The target was a Polymerase beta domain protein region protein from the unclassified Parcubacteria group.

Target sequence: MDIKAIGKKYNVNALLLFGSREKNEPLHQESDFDVCYIADKSLDFTTETYLITDLITFFHSDKVDICNFRRADPLLKYLIMKDYKALYVKLGYSLAPVEVYAEHTYHDNKRIFEARHLYLKKILA

Starting nanobody, numbered sequentially along the chain: QVQLQESGGGLVQAGGSLRLSCAASGRTDGIVVNGWYRQAPGKERELVATIFSSRRTMYADSVRGRFTIARDNAKNTVYLQMNSLNPEDTAVYYCNAQQLPEDPPSLDDYWGQGTQVTVSS

The two are predicted to dock like this:
Amino acid sequence: MDIKAIGKKYNVNALLLFGSREKNEPLHQESDFDVCYIADKSLDFTTETYLITDLITFFHSDKVDICNFRRADPLLKYLIMKDYKALYVKLGYSLAPVEVYAEHTYHDNKRIFEARHLYLKKILA
Amino acid sequence: QVQLQESGGGLVQAGGSLRLSCAASGRTDGIVVNGWYRQAPGKERELVATIFSSRRTMYADSVRGRFTIARDNAKNTVYLQMNSLNPEDTAVYYCNAQQLPEDPPSLDDYWGQGTQVTVSS
Repeated sequence: MDIKAIGKKYNVNALLLFGSREKNEPLHQESDFDVCYIADKSLDFTTETYLITDLITFFHSDKVDICNFRRADPLLKYLIMKDYKALYVKLGYSLAPVEVYAEHTYHDNKRIFEARHLYLKKILA
Repeated sequence: QVQLQESGGGLVQAGGSLRLSCAASGRTDGIVVNGWYRQAPGKERELVATIFSSRRTMYADSVRGRFTIARDNAKNTVYLQMNSLNPEDTAVYYCNAQQLPEDPPSLDDYWGQGTQVTVSS
């Protein structure tokens, strides 16, 4: 099953490869194929299992993992959107607003975490 | 070309434990996904736990924290440790294996015969 068929089967908006694989490392090295899916609704347990299984077939490798972009924390969203390879994008779907969203969300949360860190240092000193 | 044989089922009181085993034989190289399914009377077969050759495990919410799936590669055997059993766990449990063949576009799918687990109150 090709990647376009997988994207349609699971009705996702995008499948994004990230992590060590997208950094152009050789396939024979021990690295995971980390794939993030973007979908309007989160896939349930059984459906995510089937998605991983189909991706194992596609990559011809058992070193595959998936993540749900919607539930990823702000740091992970930022890292994915700064350094991904698009395996599949649904016709008419744009990743540009997702990139902007991930960057803004990360910076907003970074300021909150840094402010809370400084506060904790102040009261614990 | 892969044969699966389940064992370890039986009758157990609520709160008890059982360990199911699924021994694979035949051409077992290239098995990349193992799963345990169950089918209770009047219900459809449902996926309960999955283990990938990457060692990632996934569980249905109904069994999370009580069941553990594990694989012994030396014995070509997959286990399902079931703790804190309750009557709702009563079902026929089936093991499943999916194999990445050398050259085709899809995984080969194999099933065991099933083993009955009965949890009395």

Nothing was tested at the bench; every structure and effect on binding was a model's prediction.

We began with L100T/P101N in the binder's CDR3, where L100 rested against the target's H60 and P101 just grazed it. As I read the prediction, this was a loss for binding, so the start remained the working design. The variant had no reliable pose, though giving up a leucine's surface or a proline's rigidity could have been costly.

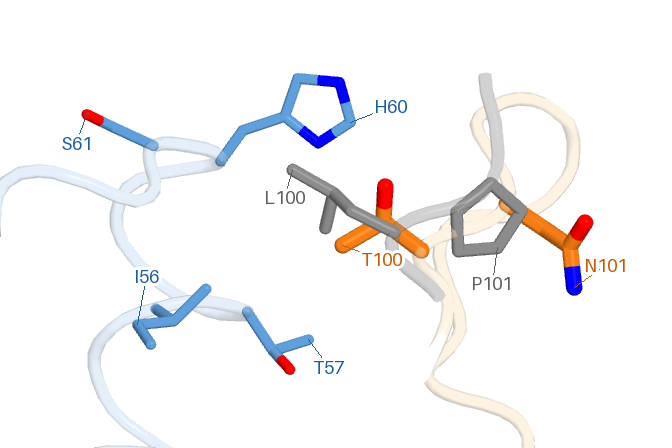
L100T/P101N laid onto the earlier pose near target I56, T57, H60 and S61, with old side chains gray, new ones orange and target residues blue. These views use one predicted model apiece and draw its polar contacts as dashes; the text follows the consensus of the predictions, so the two can differ.

Next came V32T/R56M. V32, in CDR1, sat against target I56 and D62, while R56, in CDR2, formed a salt bridge with target D65. The modelled grip was looser than before, and no clear pose emerged. Threonine brought polarity to a partly greasy contact and methionine lacked the charge, so either might have hurt.

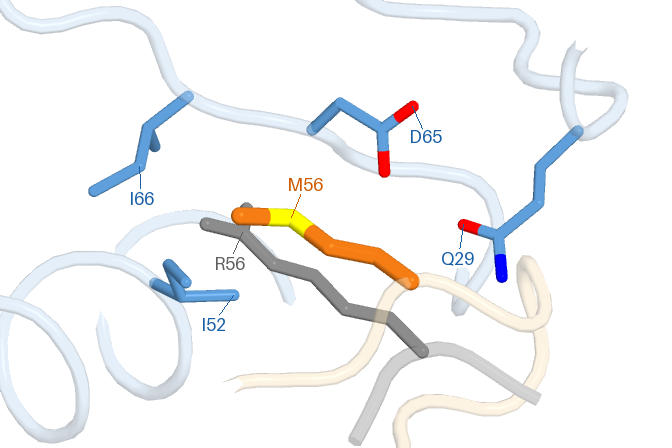
R56M with target Q29, I52, D65 and I66.

In V33P/S54N, CDR1's V33 had brushed target T53 and I56, and CDR2's S54 had brushed target D62. After these replacements, the target was predicted to be bound less well. The pose was uncertain, and such faint contacts explained little, although proline may have strained the backbone.

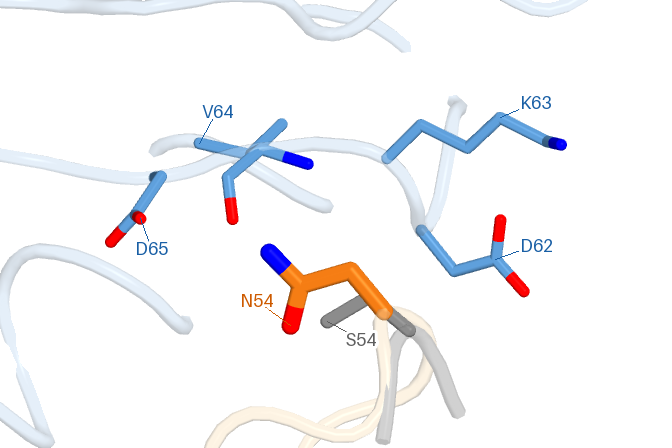
S54N laid onto the earlier pose, with target D62, K63, V64 and D65.

L107R changed a CDR3 leucine lying against target T53. The computed verdict was probably a better binder, and it became the working design. Arginine kept that contact and added a salt bridge to target D54, while the binder's V33 and L100 settled against target T53 and T57, respectively. Its long stem apparently did the leucine's job while its tip reached the acid.

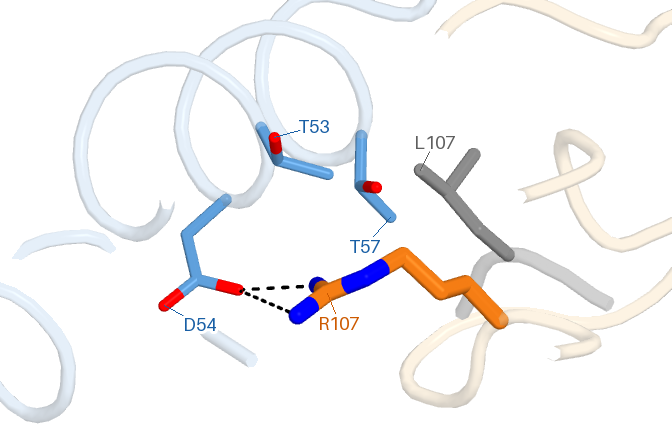
L107R with target T53, D54 and T57.

Then came T50I, at a CDR2 threonine touching target T49. The way I saw it, this was a large predicted loss. No dependable pose remained; perhaps the spot had no room for isoleucine, or needed the hydroxyl.

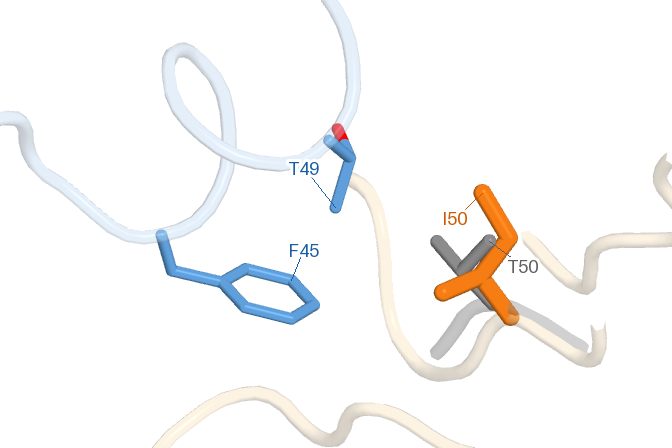
T50I with target F45 and T49.

M58F replaced a CDR2 methionine nestled against target F45 and I52. Its predicted hold was far looser than the working design's. The model could not place it with confidence, and I suspected that a rigid ring fitted poorly where a flexible chain had lain.

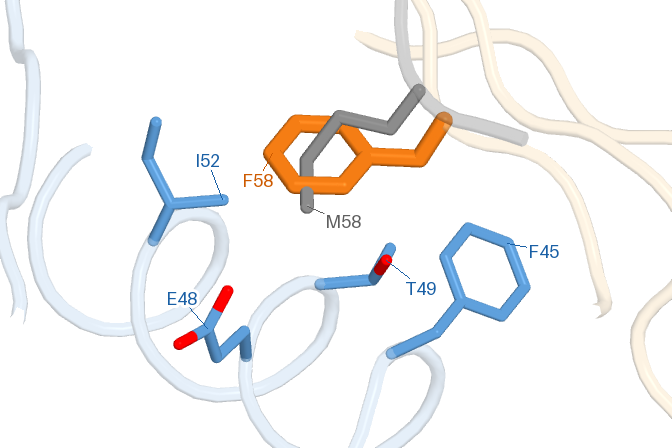
M58F with target F45, E48, T49 and I52.

The next round was R55D/P105R/R107K. CDR2's R55 had a salt bridge to target E30, CDR3's P105 skimmed target M1 and T57, and R107 held target T53 and D54. The target was then expected to be bound much more weakly. No firm pose appeared. Putting an acid opposite E30 was one plausible cause, but the replacements could not be separated.

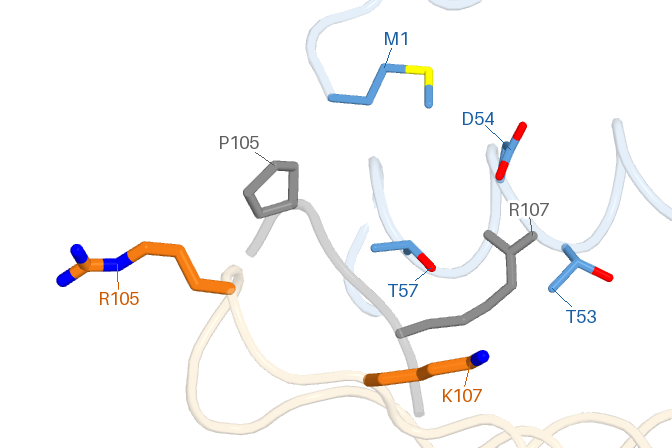
R107K and P105R laid onto the earlier pose, with target M1, T53, D54 and T57.

F52L swapped out the CDR2 ring that lay on target I52 and I56. The prediction pointed to a far worse binder, with no trustworthy pose. Leucine is also hydrophobic, so this patch probably wanted the ring's size and flat shape.

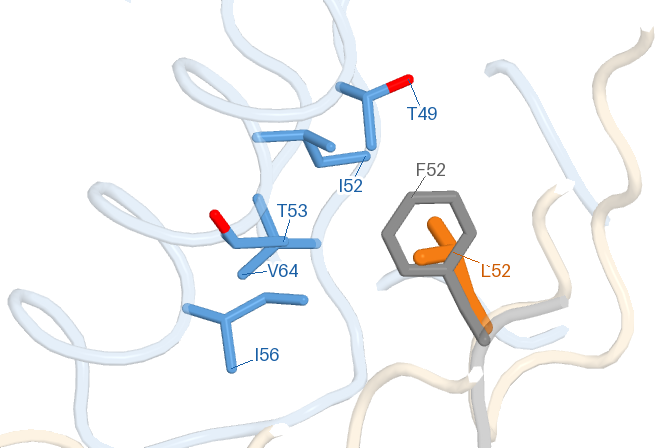
F52L with target T49, I52, T53, I56 and V64.

With S53Q we came to a CDR2 serine tucked against target D62 and hydrogen-bonded to it. To my eye, the prediction was a loss for binding. The pose became unclear; glutamine can donate hydrogen bonds too, but may have been too long here.

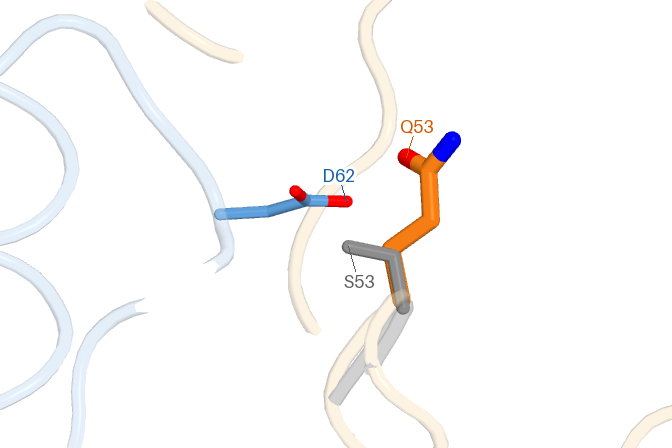
S53Q with target D62.

P105G/S106R altered CDR3, where P105 lightly touched target M1 and T57, and S106 lightly touched T57. The computed grip was tighter than before, and both replacements were carried forward. The new residues made the same faint contacts, which left the gain unexplained, though the loop may have sat more comfortably.

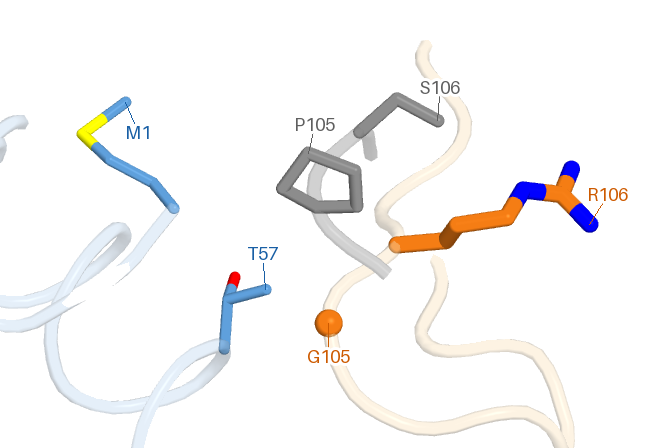
P105G/S106R with target M1 and T57.

In G30N/Q98V, CDR1's G30 had no lasting contact with the target, and CDR3's Q98 only grazed target T53. Following this pair, the target was predicted to be bound better, giving a new working design. N30 still made no stable contact, but V98 pressed against T53, plausibly suiting its methyl group. The binder's R107 gained contact with target T57, while V33 and L100 eased off T53 and T57. Neither replacement was tested alone.

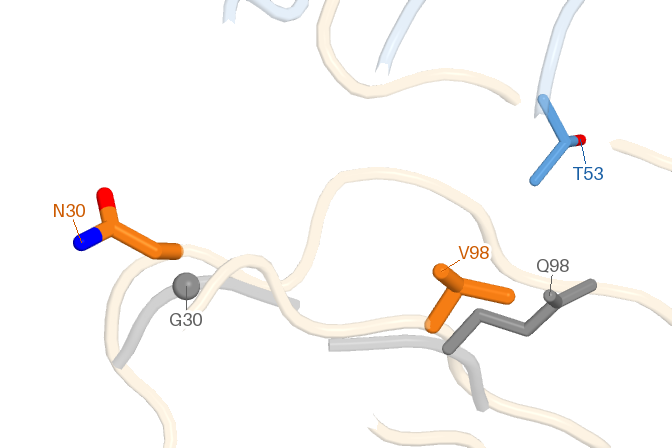
Q98V/G30N with target T53.

R106N revisited a CDR3 residue at the fringe of target T57 and H60. The model's call was probably a neutral change, so R106 stayed. Asparagine brushed the same residues, suggesting that the charge mattered little there.

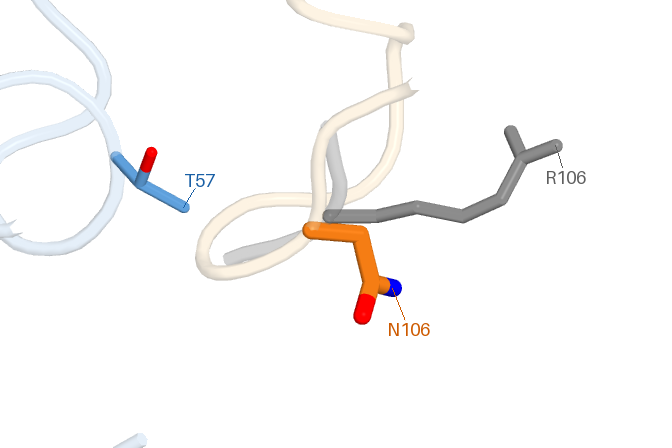
R106N with target T57.

Then we had V33P/G105D, where the binder's V33 skimmed target T53 and I56, and G105 skimmed target T57 and H60. I read this as a heavy loss in predicted binding, and no convincing pose was found. Proline at 33 had now appeared in two weaker variants, but never alone, and losing glycine's flexibility could also have mattered.

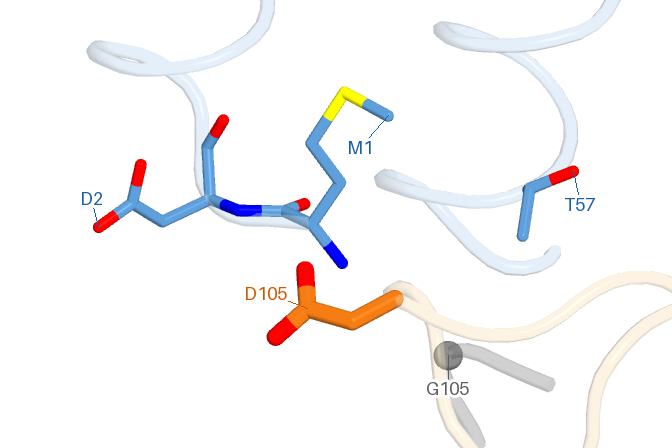
G105D laid onto the earlier pose, with target M1, D2 and T57.

V33Y changed only that CDR1 valine, with its light touch on target T53 and I56. The modelled grip was much looser than before. Tyrosine did reach target T49, but its bulk may have crowded the neighboring contacts. A new contact, you see, did not guarantee a better fit.

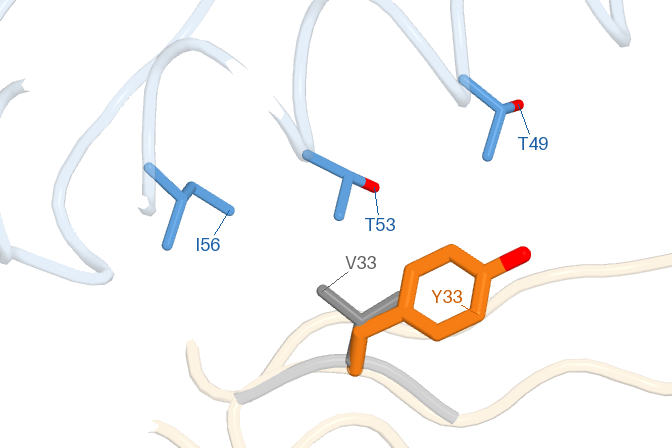
V33Y with target T49, T53 and I56.

L100D/E102I returned to CDR3, where L100 lay against target I56 and H60, and E102 grazed H60. The target was then predicted to be held far less well. D100 hydrogen-bonded to H60 but gave up the leucine's packing, and I102 made no lasting contact. The binder's V33 gained contact with target T53 and S54 a backbone hydrogen bond to target D62, while V32 left D62 and P101 lost its backbone bond to H60. My guess was that the polar gains could not repay the lost hydrophobic cover.

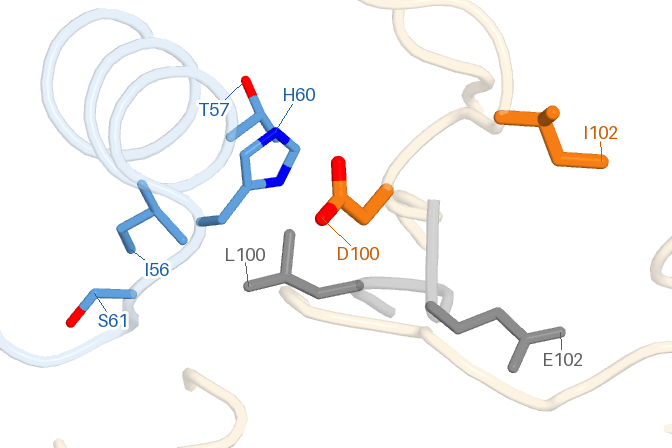
L100D/E102I with target I56, T57, H60 and S61.

T50N/V98H replaced two compact binder residues, which rested on target T49 and T53, respectively. The forecast was a much worse binder, with no settled pose. Both sites may favor small, branched side chains, which would fit T50I as well, though the blame could not be divided.

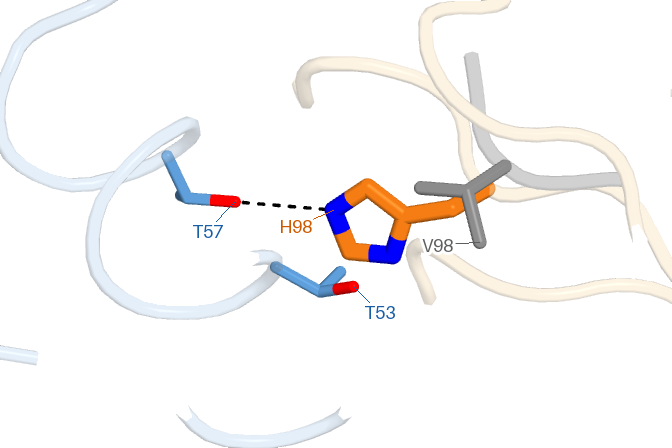
V98H with target T53 and T57.

In R56K/E102P/P104R, the binder's R56 had a salt bridge to target D65, while E102 and P104 just brushed target H60. The way I saw it, this was a predicted gain, and all three entered the working design. K56 kept the bridge and P102 still grazed H60. R104 lay against H60 and hydrogen-bonded to the backbone of target F59, which may have offset the loss of binder P101's backbone bond to H60. No variant isolated its contribution.

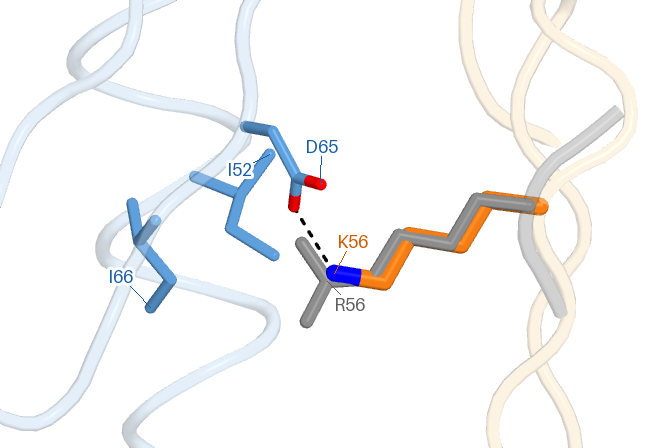
R56K with target I52, D65 and I66.

That left the best design overall, carrying G30N/R56K/Q98V/E102P/P104R/P105G/S106R/L107R. It was predicted to bind far better than the start, with a confidently modelled interface.

Final sequence: QVQLQESGGGLVQAGGSLRLSCAASGRTDNIVVNGWYRQAPGKERELVATIFSSRKTMYADSVRGRFTIARDNAKNTVYLQMNSLNPEDTAVYYCNAVQLPPDRGRRDDYWGQGTQVTVSS

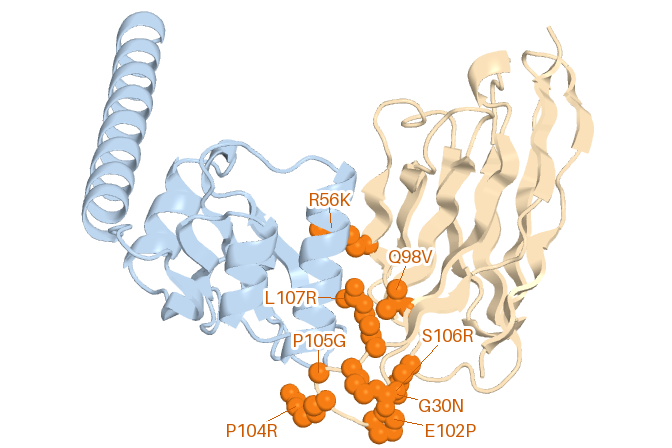
The final complex, with the target pale blue, the binder pale orange and side chains that differ from the start as orange spheres.

So what did this target want? The predictions favored a close, largely hydrophobic fit along its helix from F45 to T57. The binder's framework L47 and A60, with flexible M58, covered target F45; small T50 met target T49; aromatic F52 covered target I52 and I56; and the aliphatic V32, V98 and L100 lay against target I56, T53 and H60.

Around that core, the predictions favored polar partners: a short hydrogen-bonding serine at binder 53 for target D62, a positive charge at 56 for target D65, and arginine at 104, in its combination, for target F59 and H60. The clearest single gain was arginine at 107, which paired with target D54 and finally hydrogen-bonded to T57, despite the like charge of target K9 nearby.

They argued against extra bulk at binder 33, 50, 53 and 58, and against shrinking the ring at 52. Less certainly, since these came in combinations, they disfavored proline at 33, acids at 55 and 100, and losing the charge at 56.